# A nanobody against a DUF2218 domain-containing protein from Nocardia

What is the target, and how does the starting binder sit on it? The target is a DUF2218 domain-containing protein from Nocardia, and the sequence used may be one domain of it. The binder is a nanobody, a single antibody domain that makes its contacts here through three loops, CDR1, CDR2 and CDR3. Both chains are numbered sequentially from their first residue.

Target sequence: MAGVEINDRFVRRTLDNGRVEEVLWQELSEVRIITTADGPFADDVFFVLIGARGNGCVVPHSAADTAFLMRLQQLPGFDHAKVIEAMGTVTDRQFLVWRRRN

Starting binder sequence: QVQLVESGGGLVQAGGSLRLSCAASGRTLRVLSMGWFRQAPGKEREFVAAINLLGDVTYYADSVKGRFTISRDNAKNTVYLQMNSLKPEDTAVYYCAASSGVTVSTSEEDYDYWGQGTQVTVSS

Predicted complex (target, then binder):
Amino acid sequence: MAGVEINDRFVRRTLDNGRVEEVLWQELSEVRIITTADGPFADDVFFVLIGARGNGCVVPHSAADTAFLMRLQQLPGFDHAKVIEAMGTVTDRQFLVWRRRN
Amino acid sequence: QVQLVESGGGLVQAGGSLRLSCAASGRTLRVLSMGWFRQAPGKEREFVAAINLLGDVTYYADSVKGRFTISRDNAKNTVYLQMNSLKPEDTAVYYCAASSGVTVSTSEEDYDYWGQGTQVTVSS
Repeated sequence: MAGVEINDRFVRRTLDNGRVEEVLWQELSEVRIITTADGPFADDVFFVLIGARGNGCVVPHSAADTAFLMRLQQLPGFDHAKVIEAMGTVTDRQFLVWRRRN
Repeated sequence: QVQLVESGGGLVQAGGSLRLSCAASGRTLRVLSMGWFRQAPGKEREFVAAINLLGDVTYYADSVKGRFTISRDNAKNTVYLQMNSLKPEDTAVYYCAASSGVTVSTSEEDYDYWGQGTQVTVSS
């Protein structure tokens, strides 16, 4: 999982130029999934995590371990059906799977 | 890495329109935030427009707001800048820029990849 660090406090990604993007779980406001038609030799599913301040982190599915996925699924109001739909999608699409209430 | 190639520049009369294109290769635009910048002769490069990787957040410089529209075509891996009601002050080299991050920005330093630019000249 090069370039992505995930723990109980945050999700963090080191960008191509060495800059770091980070979102705290407590500040998370939105989660989306991006699907692409890029085929089996490249990542074709990406989680996009958006914080309340507009900060965020992109997590390729290949970097998403079991703990990360379990944490997402425990978010109140997380849309499991939308995730299933996204994982079955072979075209270029974007799915809103969670948005913070309040 | 990511390569960006701008096209669609040229000479146009004031009040006219042009559409610039920015073709990306090496990585899908779906995971890139994109921006347009411009530089007139003897001036510093300035922000024009940006669109996030999701396509739902756009920013525009005040000088172009209402006249320019940034958009993306994920199928063609291309970002556009539709420029309407062009003025001589819009004369510049226009650059496409990309960031692998989520945040859209008006600051050049937040963009990781740059095209070589396309000239737009607006005559009166």

Every structure and every binding effect described here is calculated; none has been measured.

In the starting model, the binder lies across target strands that carry greasy residues (L15, I34, F46, I50) among charged ones (R13, R19, E21, R32). In CDR1, binder R30 pairs with target D92 and packs against I34 and T36, while V31 rests on F46. In CDR2, L54 packs on R32, I34 and Q94. CDR3 does the most: the backbones of V102 and T103 hydrogen-bond to E21, D110 and D112 form salt bridges with R19, and S99 hydrogen-bonds to R19. This design is the first baseline, and each trial is compared with the baseline of its moment.

## Where CDR2 and CDR3 meet the strands

Trial 1 combines L54W and D56G in CDR2 with S99I and T103R in CDR3. L54 packs on target R32, I34 and Q94, with a backbone hydrogen bond to Q94. D56 sits near E30, another acid. S99 hydrogen-bonds to R19, and the T103 backbone to E21. How would binding to the target shift if the binder took on all four?

Prediction: It would probably weaken by a large margin, so the baseline stays. The variant has no reliable modelled pose, so its contacts cannot explain the result. One inference is that tryptophan, much bulkier than leucine, fits poorly at 54, but four replacements came together and none can be singled out.

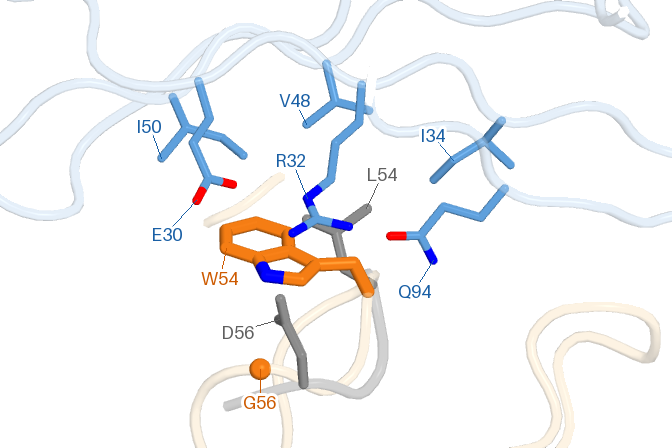
Close-up of L54W and D56G, with old side chains in gray, new ones in orange and target residues E30, R32, I34, V48, I50 and Q94 in blue. Dashes in these pictures mark polar contacts in a single prediction; the text follows the consensus of the predictions, so the two can differ.

## The CDR3 tip, beside L15 and E21

Trial 2 pairs S100A with G101L. The backbone of S100 hydrogen-bonds to target R13, and G101 only grazes L15 and E21. Compare the S100A, G101L variant with the baseline: which is expected to bind the target more tightly?

Prediction: The baseline does, by a plain margin, and it is kept. Yet L101 now packs on L15, R19 and E21, and A100 keeps the backbone bond to R13 while touching L15. S99 loses its hydrogen bond to R19, a possible cost, though the gains and the outcome do not fit together neatly.

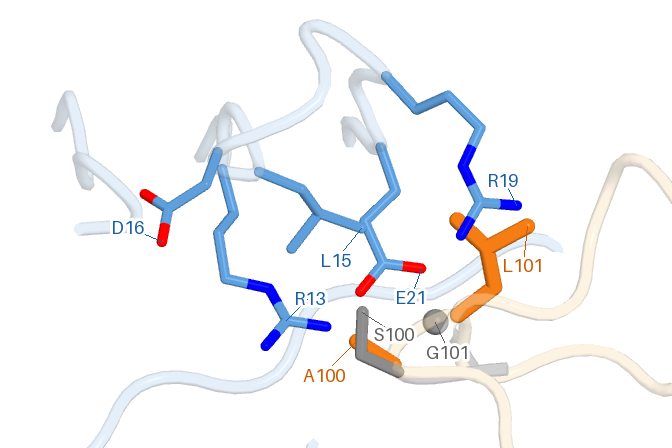
Close-up of S100A and G101L beside target residues R13, L15, D16, R19 and E21.

Trial 3 brings G101L again, now with L29V in CDR1 and V104L in CDR3. G101 skims L15 and E21, while L29 and V104 have no steady contact with the target. Following L29V, G101L and V104L, how does the binder compare with the baseline in its predicted binding?

Prediction: It binds better, plainly so, and all three replacements carry forward. L101 packs on L15 and E21, and V31 gains contact with I34 and V58. The likely reason is that leucine offers L15 a greasy surface that glycine lacks. The S99 bond to R19 is lost here too, as is R30's salt bridge with D92, so neither loss rules out a gain. The three replacements are not separated.

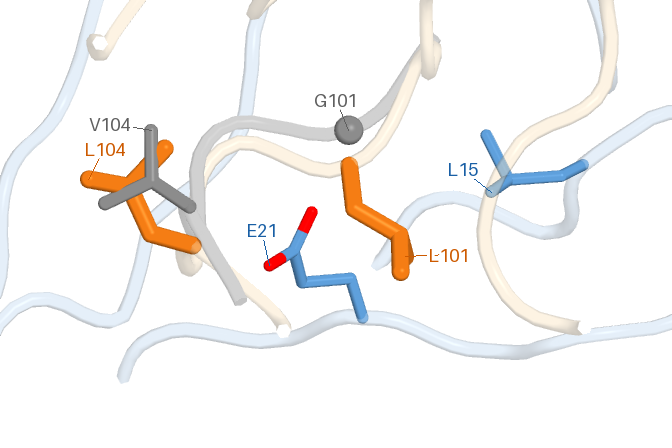
Close-up of G101L and V104L beside target residues L15 and E21.

Trial 4 joins T28I in CDR1 with L101G and D112A in CDR3. T28 packs on target F46, L101 on L15 and E21, and D112 hydrogen-bonds to N17. Please excuse the basic question, but what do these three do to predicted affinity for the target?

Prediction: They reduce it greatly, and the baseline is unchanged. The binder shifts on the target: I28 moves to D92, G101 makes only glancing contact, and A112 reaches nothing steadily. R27 does gain a salt bridge with D38. Losing the greasy side chain at 101 is a plausible contributor, but the shift and the other two replacements cloud the picture.

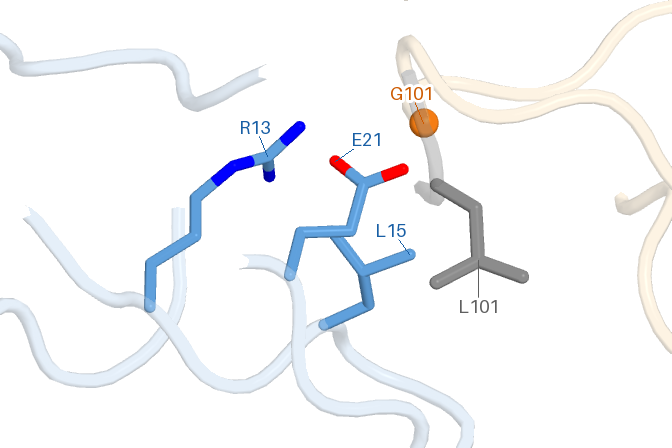
Close-up of L101G beside target residues R13, L15 and E21.

Trial 5 places S100T, L101G, L104P and T106D together in CDR3. S100 touches L15 and bonds to R13 through its backbone; L101 packs on L15 and E21; L104 and T106 have no steady target contact. How does this set alter the way the binder is predicted to recognise the target?

Prediction: Recognition worsens plainly, and the baseline holds. T100 keeps the backbone bond to R13 but no longer packs on L15, and G101 again only brushes the strands. The shared loss of contact with L15 probably matters, although P104 and D106 changed at the same time.

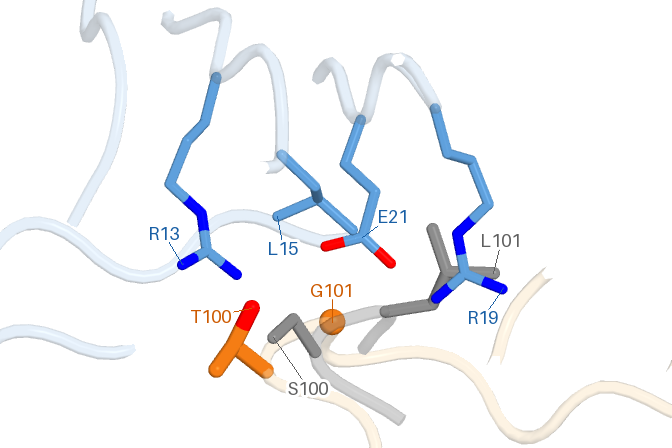
Close-up of L101G and S100T beside target residues R13, L15, R19 and E21.

## CDR2 and the residues around it

Trial 6 spans two loops: L53Q and L54F in CDR2, S100H and V102G in CDR3. L53 packs on target V48. L54 packs on R32, I50 and Q94 and has a backbone bond to Q94. S100 touches L15, and V102 packs on G56 and C57 while its backbone bonds to E21. How would binding to the target shift if the binder took on these four?

Prediction: It would likely weaken, by a plain margin, and the baseline remains. Q53 takes over a backbone bond to Q94, F54 reaches I34 and V48 but leaves I50, and H100 keeps its predecessor's contacts. G102 retains only the backbone bond to E21. Glycine has no side chain to pack on G56 and C57, which may be part of the cost.

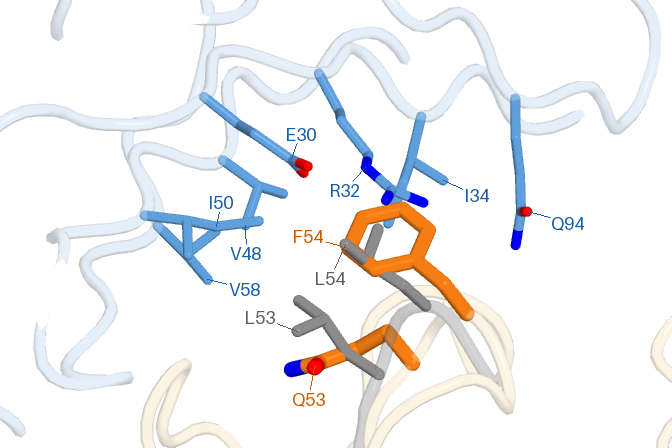
Close-up of L54F and L53Q beside target residues E30, R32, I34, V48, I50, V58 and Q94.

Trial 7 takes in S33A in CDR1, N52S and G55T in CDR2, and S107R in CDR3. None of the four original residues has a steady contact with the target. Compare this variant with the baseline: which is predicted to bind the target more tightly?

Prediction: The variant does, plainly, and all four replacements become part of the baseline. T55 lightly meets I50, and R107 lies near N17 and R19. The whole binder shifts, and R27 now forms salt bridges with both D38 and D92. That pairing of opposite charges is a likely source of the gain, but how each replacement contributes is unclear.

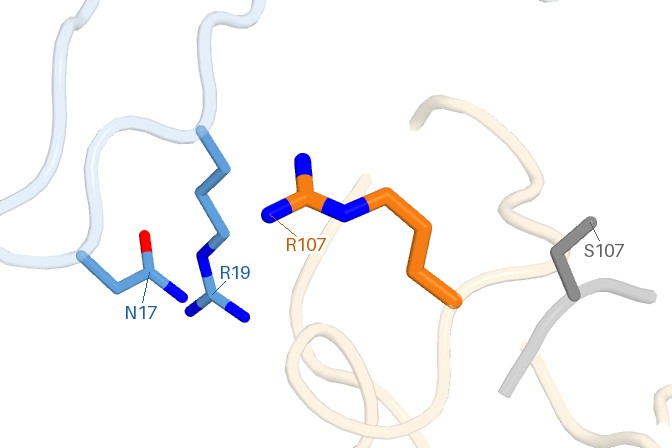
Close-up of S107R beside target residues N17 and R19.

## The polar contacts of CDR1 and CDR3

Trial 8 groups R27H in CDR1 with V102L, E109S and D110E in CDR3. R27 pairs with target D38 and D92, V102 packs on G56 and C57, the E109 backbone bonds to N17, and D110 packs on R19 and forms a salt bridge with it. Following these four, how does the binder compare with the baseline in predicted binding?

Prediction: It binds much worse, and the baseline is retained. H27 keeps only a hydrogen bond to D92, L102 loses C57, S109 hardly meets N17, and E110 touches R19 without a salt bridge. Weaker charge pairing at both ends of the interface is the likeliest reason, though the effects cannot be divided.

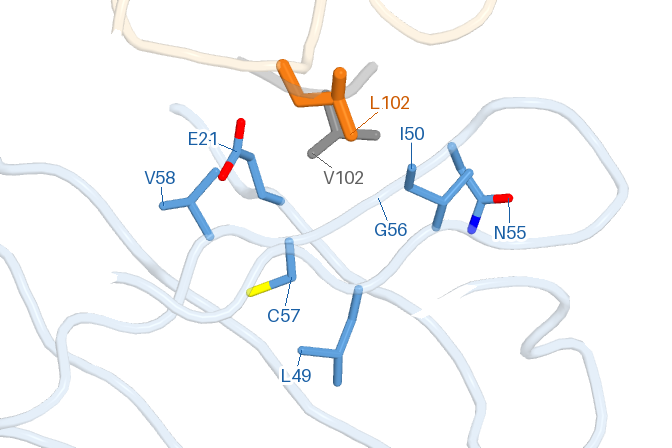
Close-up of V102L beside target residues E21, L49, I50, N55, G56, C57 and V58.

Trial 9 sets L101F and T103A beside Y111K, all in CDR3. L101 packs on L15 and E21. T103 hydrogen-bonds to E21 through both backbone and side chain, and its side chain also bonds to the backbone of G56. Y111 has no steady contact. Please excuse another basic question, but what do these replacements do to predicted affinity?

Prediction: They reduce it plainly, leaving the baseline in place. F101 still packs on L15 and E21 and adds R19. A103 has only a backbone bond to R19. Alanine's side chain cannot hydrogen-bond, so the lost links to E21 and G56 are a reasonable suspect.

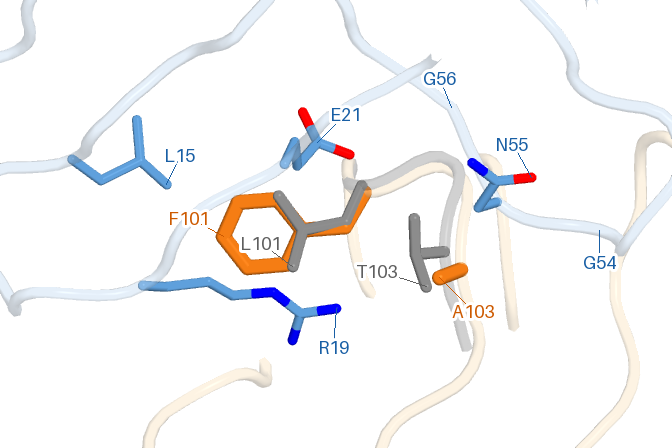
Close-up of T103A and L101F beside target residues L15, R19, E21, G54, N55 and G56.

Trial 10 pairs D56P in CDR2 with S100Q in CDR3. D56 has no steady contact with the target, and S100 now only skirts V58. How do D56P and S100Q alter the way the binder is predicted to recognise the target?

Prediction: Recognition improves plainly, and both replacements join the baseline. The contacts do not explain why: P56 still touches nothing steadily, Q100 meets V58 as lightly as before, and L54 and V102 each lose a packing partner, R32 and C57.

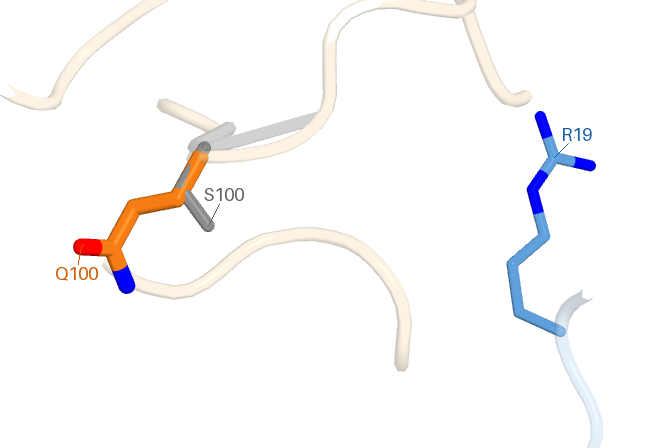
Close-up of S100Q beside target residue R19.

Trial 11 mixes T55V in CDR2 with S105L and D110Y in CDR3. T55 lightly touches target I50 and G54, and S105 lightly touches R19. D110 hydrogen-bonds to N17 and forms a salt bridge with R19. How would binding to the target shift if the binder took on these three?

Prediction: It would likely weaken by a wide margin, so the baseline stands. V55 packs more firmly on I50, but L105 has no steady contact. Y110 stays against R19, and its side chain bonds to the backbone of V20. Tyrosine lacks the negative charge that paired with R19, the most likely loss among the three.

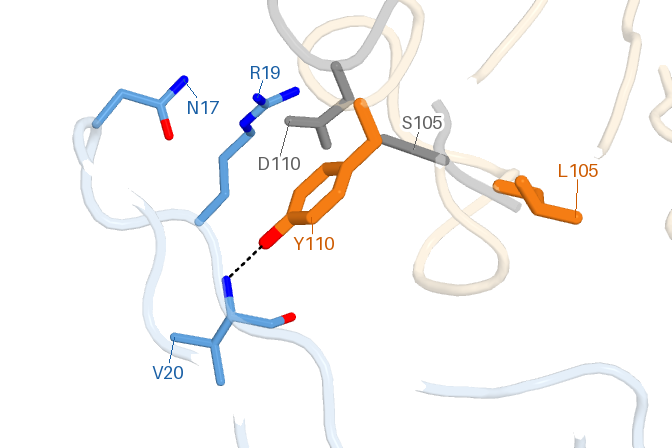
Close-up of D110Y and S105L beside target residues N17, R19 and V20.

## The greasy anchors and their neighbours

Trial 12 unites L54G in CDR2 with L101F in CDR3. L54 packs on target I50, and L101 on L15, R19 and E21. Compare the L54G, L101F variant with the baseline: which is expected to bind more tightly?

Prediction: The baseline does, by a large margin, and it carries on. G54 barely reaches R32 and no longer covers I50. F101 keeps L15 and R19 but not E21, and the E109 backbone loses its bond to N17. Removing the greasy side chain at 54 probably contributes, but phenylalanine at 101 may too.

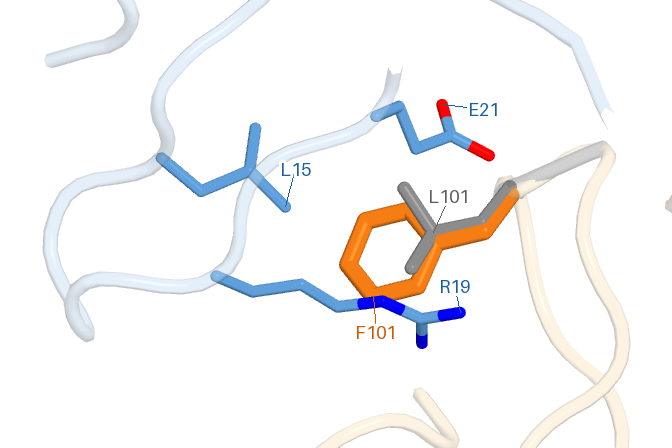
Close-up of L101F beside target residues L15, R19 and E21.

Trial 13 couples L101I with T103P in CDR3. L101 packs on L15, R19 and E21; T103 holds E21 through backbone and side chain and bonds to the G56 backbone. Following L101I and T103P, how does the binder compare with the baseline in predicted binding?

Prediction: It binds far worse, and the baseline stays put. No dependable pose emerges, so the new contacts are unknown. Proline lacks both threonine's hydroxyl and the backbone hydrogen of other residues, so it is the likelier problem, but that remains an inference.

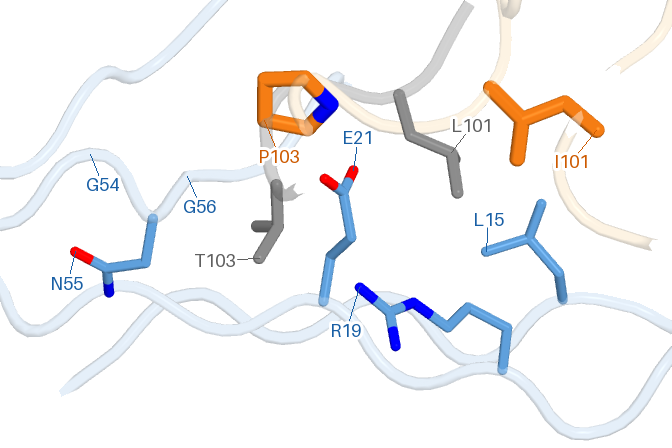
Close-up of T103P and L101I, laid onto the earlier design's pose, beside target residues L15, R19, E21, G54, N55 and G56.

Trial 14 assembles R30G in CDR1 with L101S and D112A in CDR3. R30 packs on target T36 and F46, although it lies near the like-charged R13. L101 packs on L15, R19 and E21, and D112 now has no steady contact. Please excuse the question, but what do these three do to predicted affinity?

Prediction: They reduce it sharply, and the baseline persists. G30 just reaches I34, and S101 trades its packing for a hydrogen bond to E21. V102 and T103 lose their bonds to E21. The small, polar serine cannot cover L15 as leucine does, a probable part of the loss.

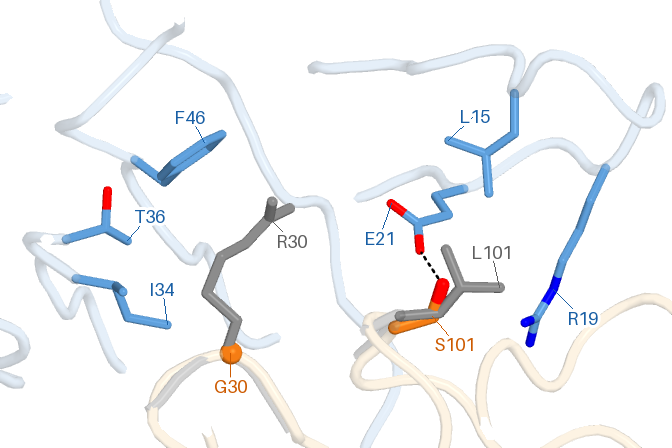
Close-up of L101S and R30G beside target residues L15, R19, E21, I34, T36 and F46.

Trial 15 keeps R30G and L101S but leaves D112 as it is. The original contacts are the same: R30 with T36 and F46, L101 with L15, R19 and E21. How does this pair alter the way the binder is predicted to recognise the target?

Prediction: Recognition again worsens greatly, and the baseline is untouched. G30 and S101 make the same contacts as in the previous trial, and the bonds from V102 and T103 to E21 are lost once more. D112A is therefore not needed for the large loss. Whether R30G or L101S matters more remains open.

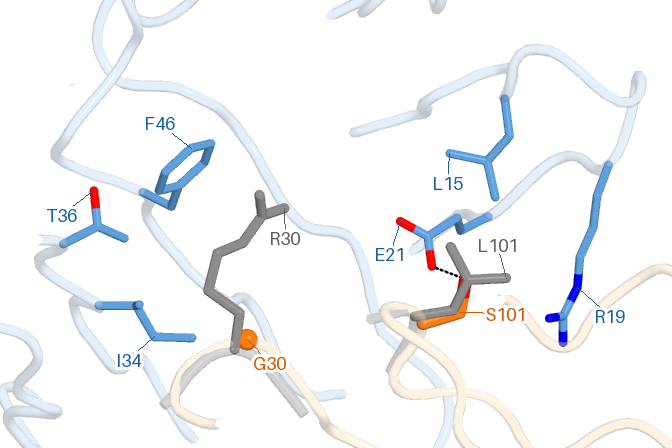
Close-up of L101S and R30G, without D112A, beside target residues L15, R19, E21, I34, T36 and F46.

Trial 16 matches R27K in CDR1 with V102W in CDR3. R27 forms salt bridges with target D38 and D92; V102 packs on G56 and bonds to E21 through its backbone. How would binding to the target shift if the binder took on both?

Prediction: It would likely weaken by a large margin, and the baseline endures. K27 keeps D38 but loses D92. W102 packs widely, from V48 and I50 to G56, yet L101 leaves E21 and T103 loses its bonds there. Tryptophan's bulk may push these neighbours aside, so more contact at one position need not help the whole.

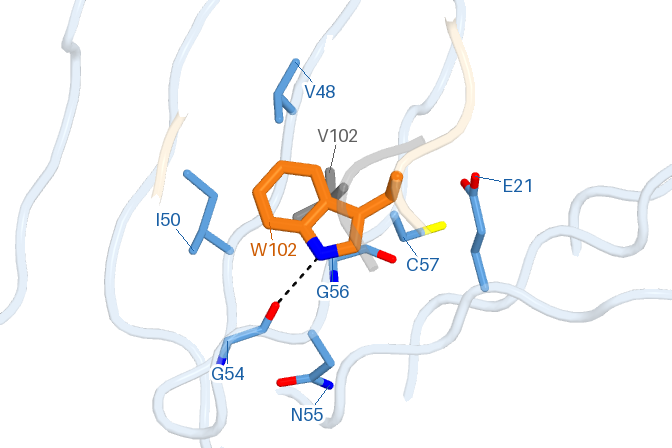
Close-up of V102W beside target residues E21, V48, I50, G54, N55, G56 and C57.

Trial 17 gathers R27Y and R30Y in CDR1, T55I in CDR2 and D110R in CDR3. R27 pairs with D38 and D92, R30 packs on T36 and F46, T55 grazes I50 and G54, and D110 pairs with R19. Compare this variant with the baseline: which is predicted to bind more tightly?

Prediction: The baseline does, by far, and it remains. The variant yields no trustworthy pose. Charge offers a plausible reason: Y27 cannot form a salt bridge with the acids, and R110 would bring a positive charge towards R19.

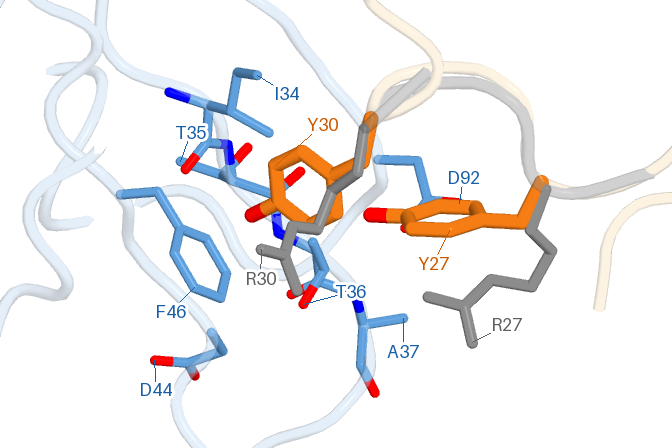
Close-up of R30Y and R27Y, laid onto the earlier design's pose, beside target residues I34, T35, T36, A37, D44, F46 and D92.

Trial 18 links T103Y, L104I and E109Q in CDR3. T103 holds E21 and the G56 backbone, while the backbones of L104 and E109 bond to R19 and N17. Following these three, how does the binder compare with the baseline in predicted binding?

Prediction: It binds much worse, and the baseline is kept. Y103 packs on R19 instead of holding E21, I104 has no steady contact, and Q109 only brushes N17. The larger tyrosine probably fits poorly in threonine's place, but three neighbouring replacements share the result.

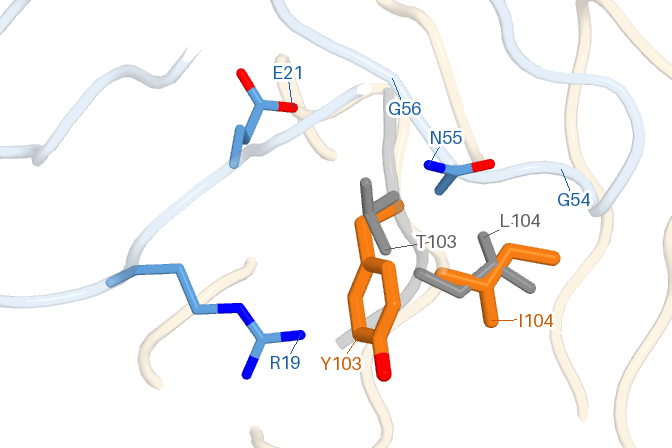
Close-up of T103Y and L104I beside target residues R19, E21, G54, N55 and G56.

Trial 19 puts L101F together with T103I in CDR3. L101 packs on L15, R19 and E21, and T103 hydrogen-bonds to E21 and the G56 backbone. Please excuse the basic question, but what do L101F and T103I do to predicted affinity for the target?

Prediction: They reduce it heavily, and the baseline is unchanged. F101 now packs on L15 alone, and I103 packs on E21 without a hydrogen bond. Isoleucine has no hydroxyl, which likely explains the lost side-chain bonds, though F101 also gives up contacts.

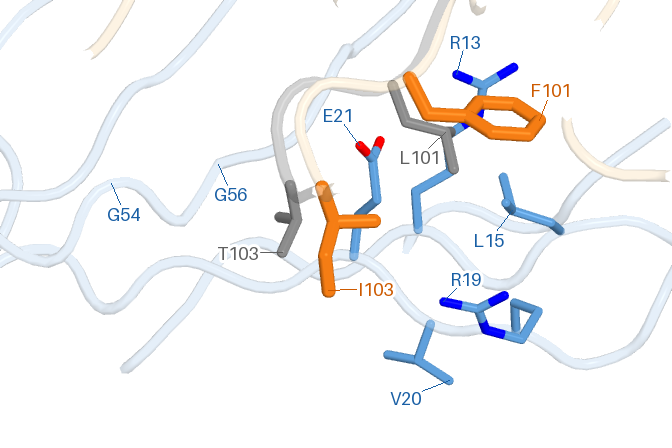
Close-up of T103I and L101F beside target residues R13, L15, R19, V20, E21, G54 and G56.

## What this target wants from a binder

Which design comes out on top? It is the baseline formed in trial 10, carrying L29V, S33A, N52S, G55T, D56P, S100Q, G101L, V104L and S107R. It is predicted to bind far better than the starting design, and its modelled pose is confident.

Final binder sequence: QVQLVESGGGLVQAGGSLRLSCAASGRTVRVLAMGWFRQAPGKEREFVAAISLLTPVTYYADSVKGRFTISRDNAKNTVYLQMNSLKPEDTAVYYCAASQLVTLSTREEDYDYWGQGTQVTVSS

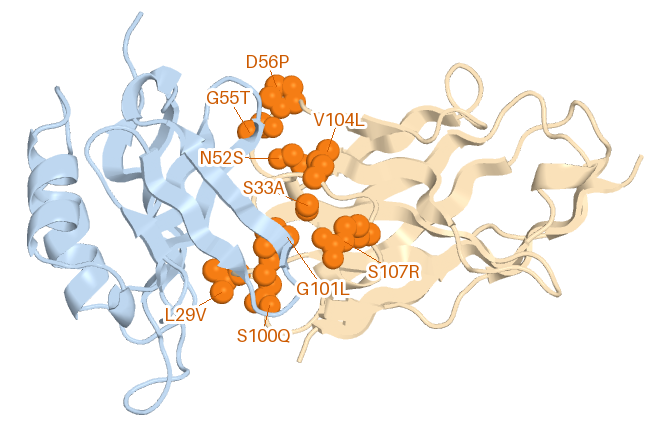
The whole final complex, with the target in pale blue, the binder in pale orange and the side chains that differ from the start as orange spheres.

Which positions carry the interface, and what does each need? The predictions favor a greasy side chain of leucine's size at binder 101, against target L15. Glycine, serine, isoleucine and phenylalanine there all appear in weaker variants, always with companions, and G101L itself appears in one weaker and one stronger variant. Leucine is also favored at 54, near I50; tryptophan, phenylalanine and glycine fare worse in combination.

At 103, the predictions favor threonine, small and able to hydrogen-bond to E21 and the G56 backbone. Arginine, alanine, proline, tyrosine and isoleucine all belong to weaker sets. Valine at 102 looks suited to the space by G56, where glycine, leucine and tryptophan accompany losses.

Charge needs matching. Arginine at 27 faces D38 and D92, and aspartate at 110 faces R19; every replacement tried at either position falls in a much weaker variant. R30 also seems worth keeping for its packing on T36 and F46.

What should be avoided? The predictions advise against bulk at 102 or 103, lost charge pairs at 27 or 110, and judging a change by its own contacts alone. Positions 56 and 100 look more open, since D56P and S100Q came with a gain the contacts do not explain. As nearly all replacements were tried in groups, these are leanings to test one at a time.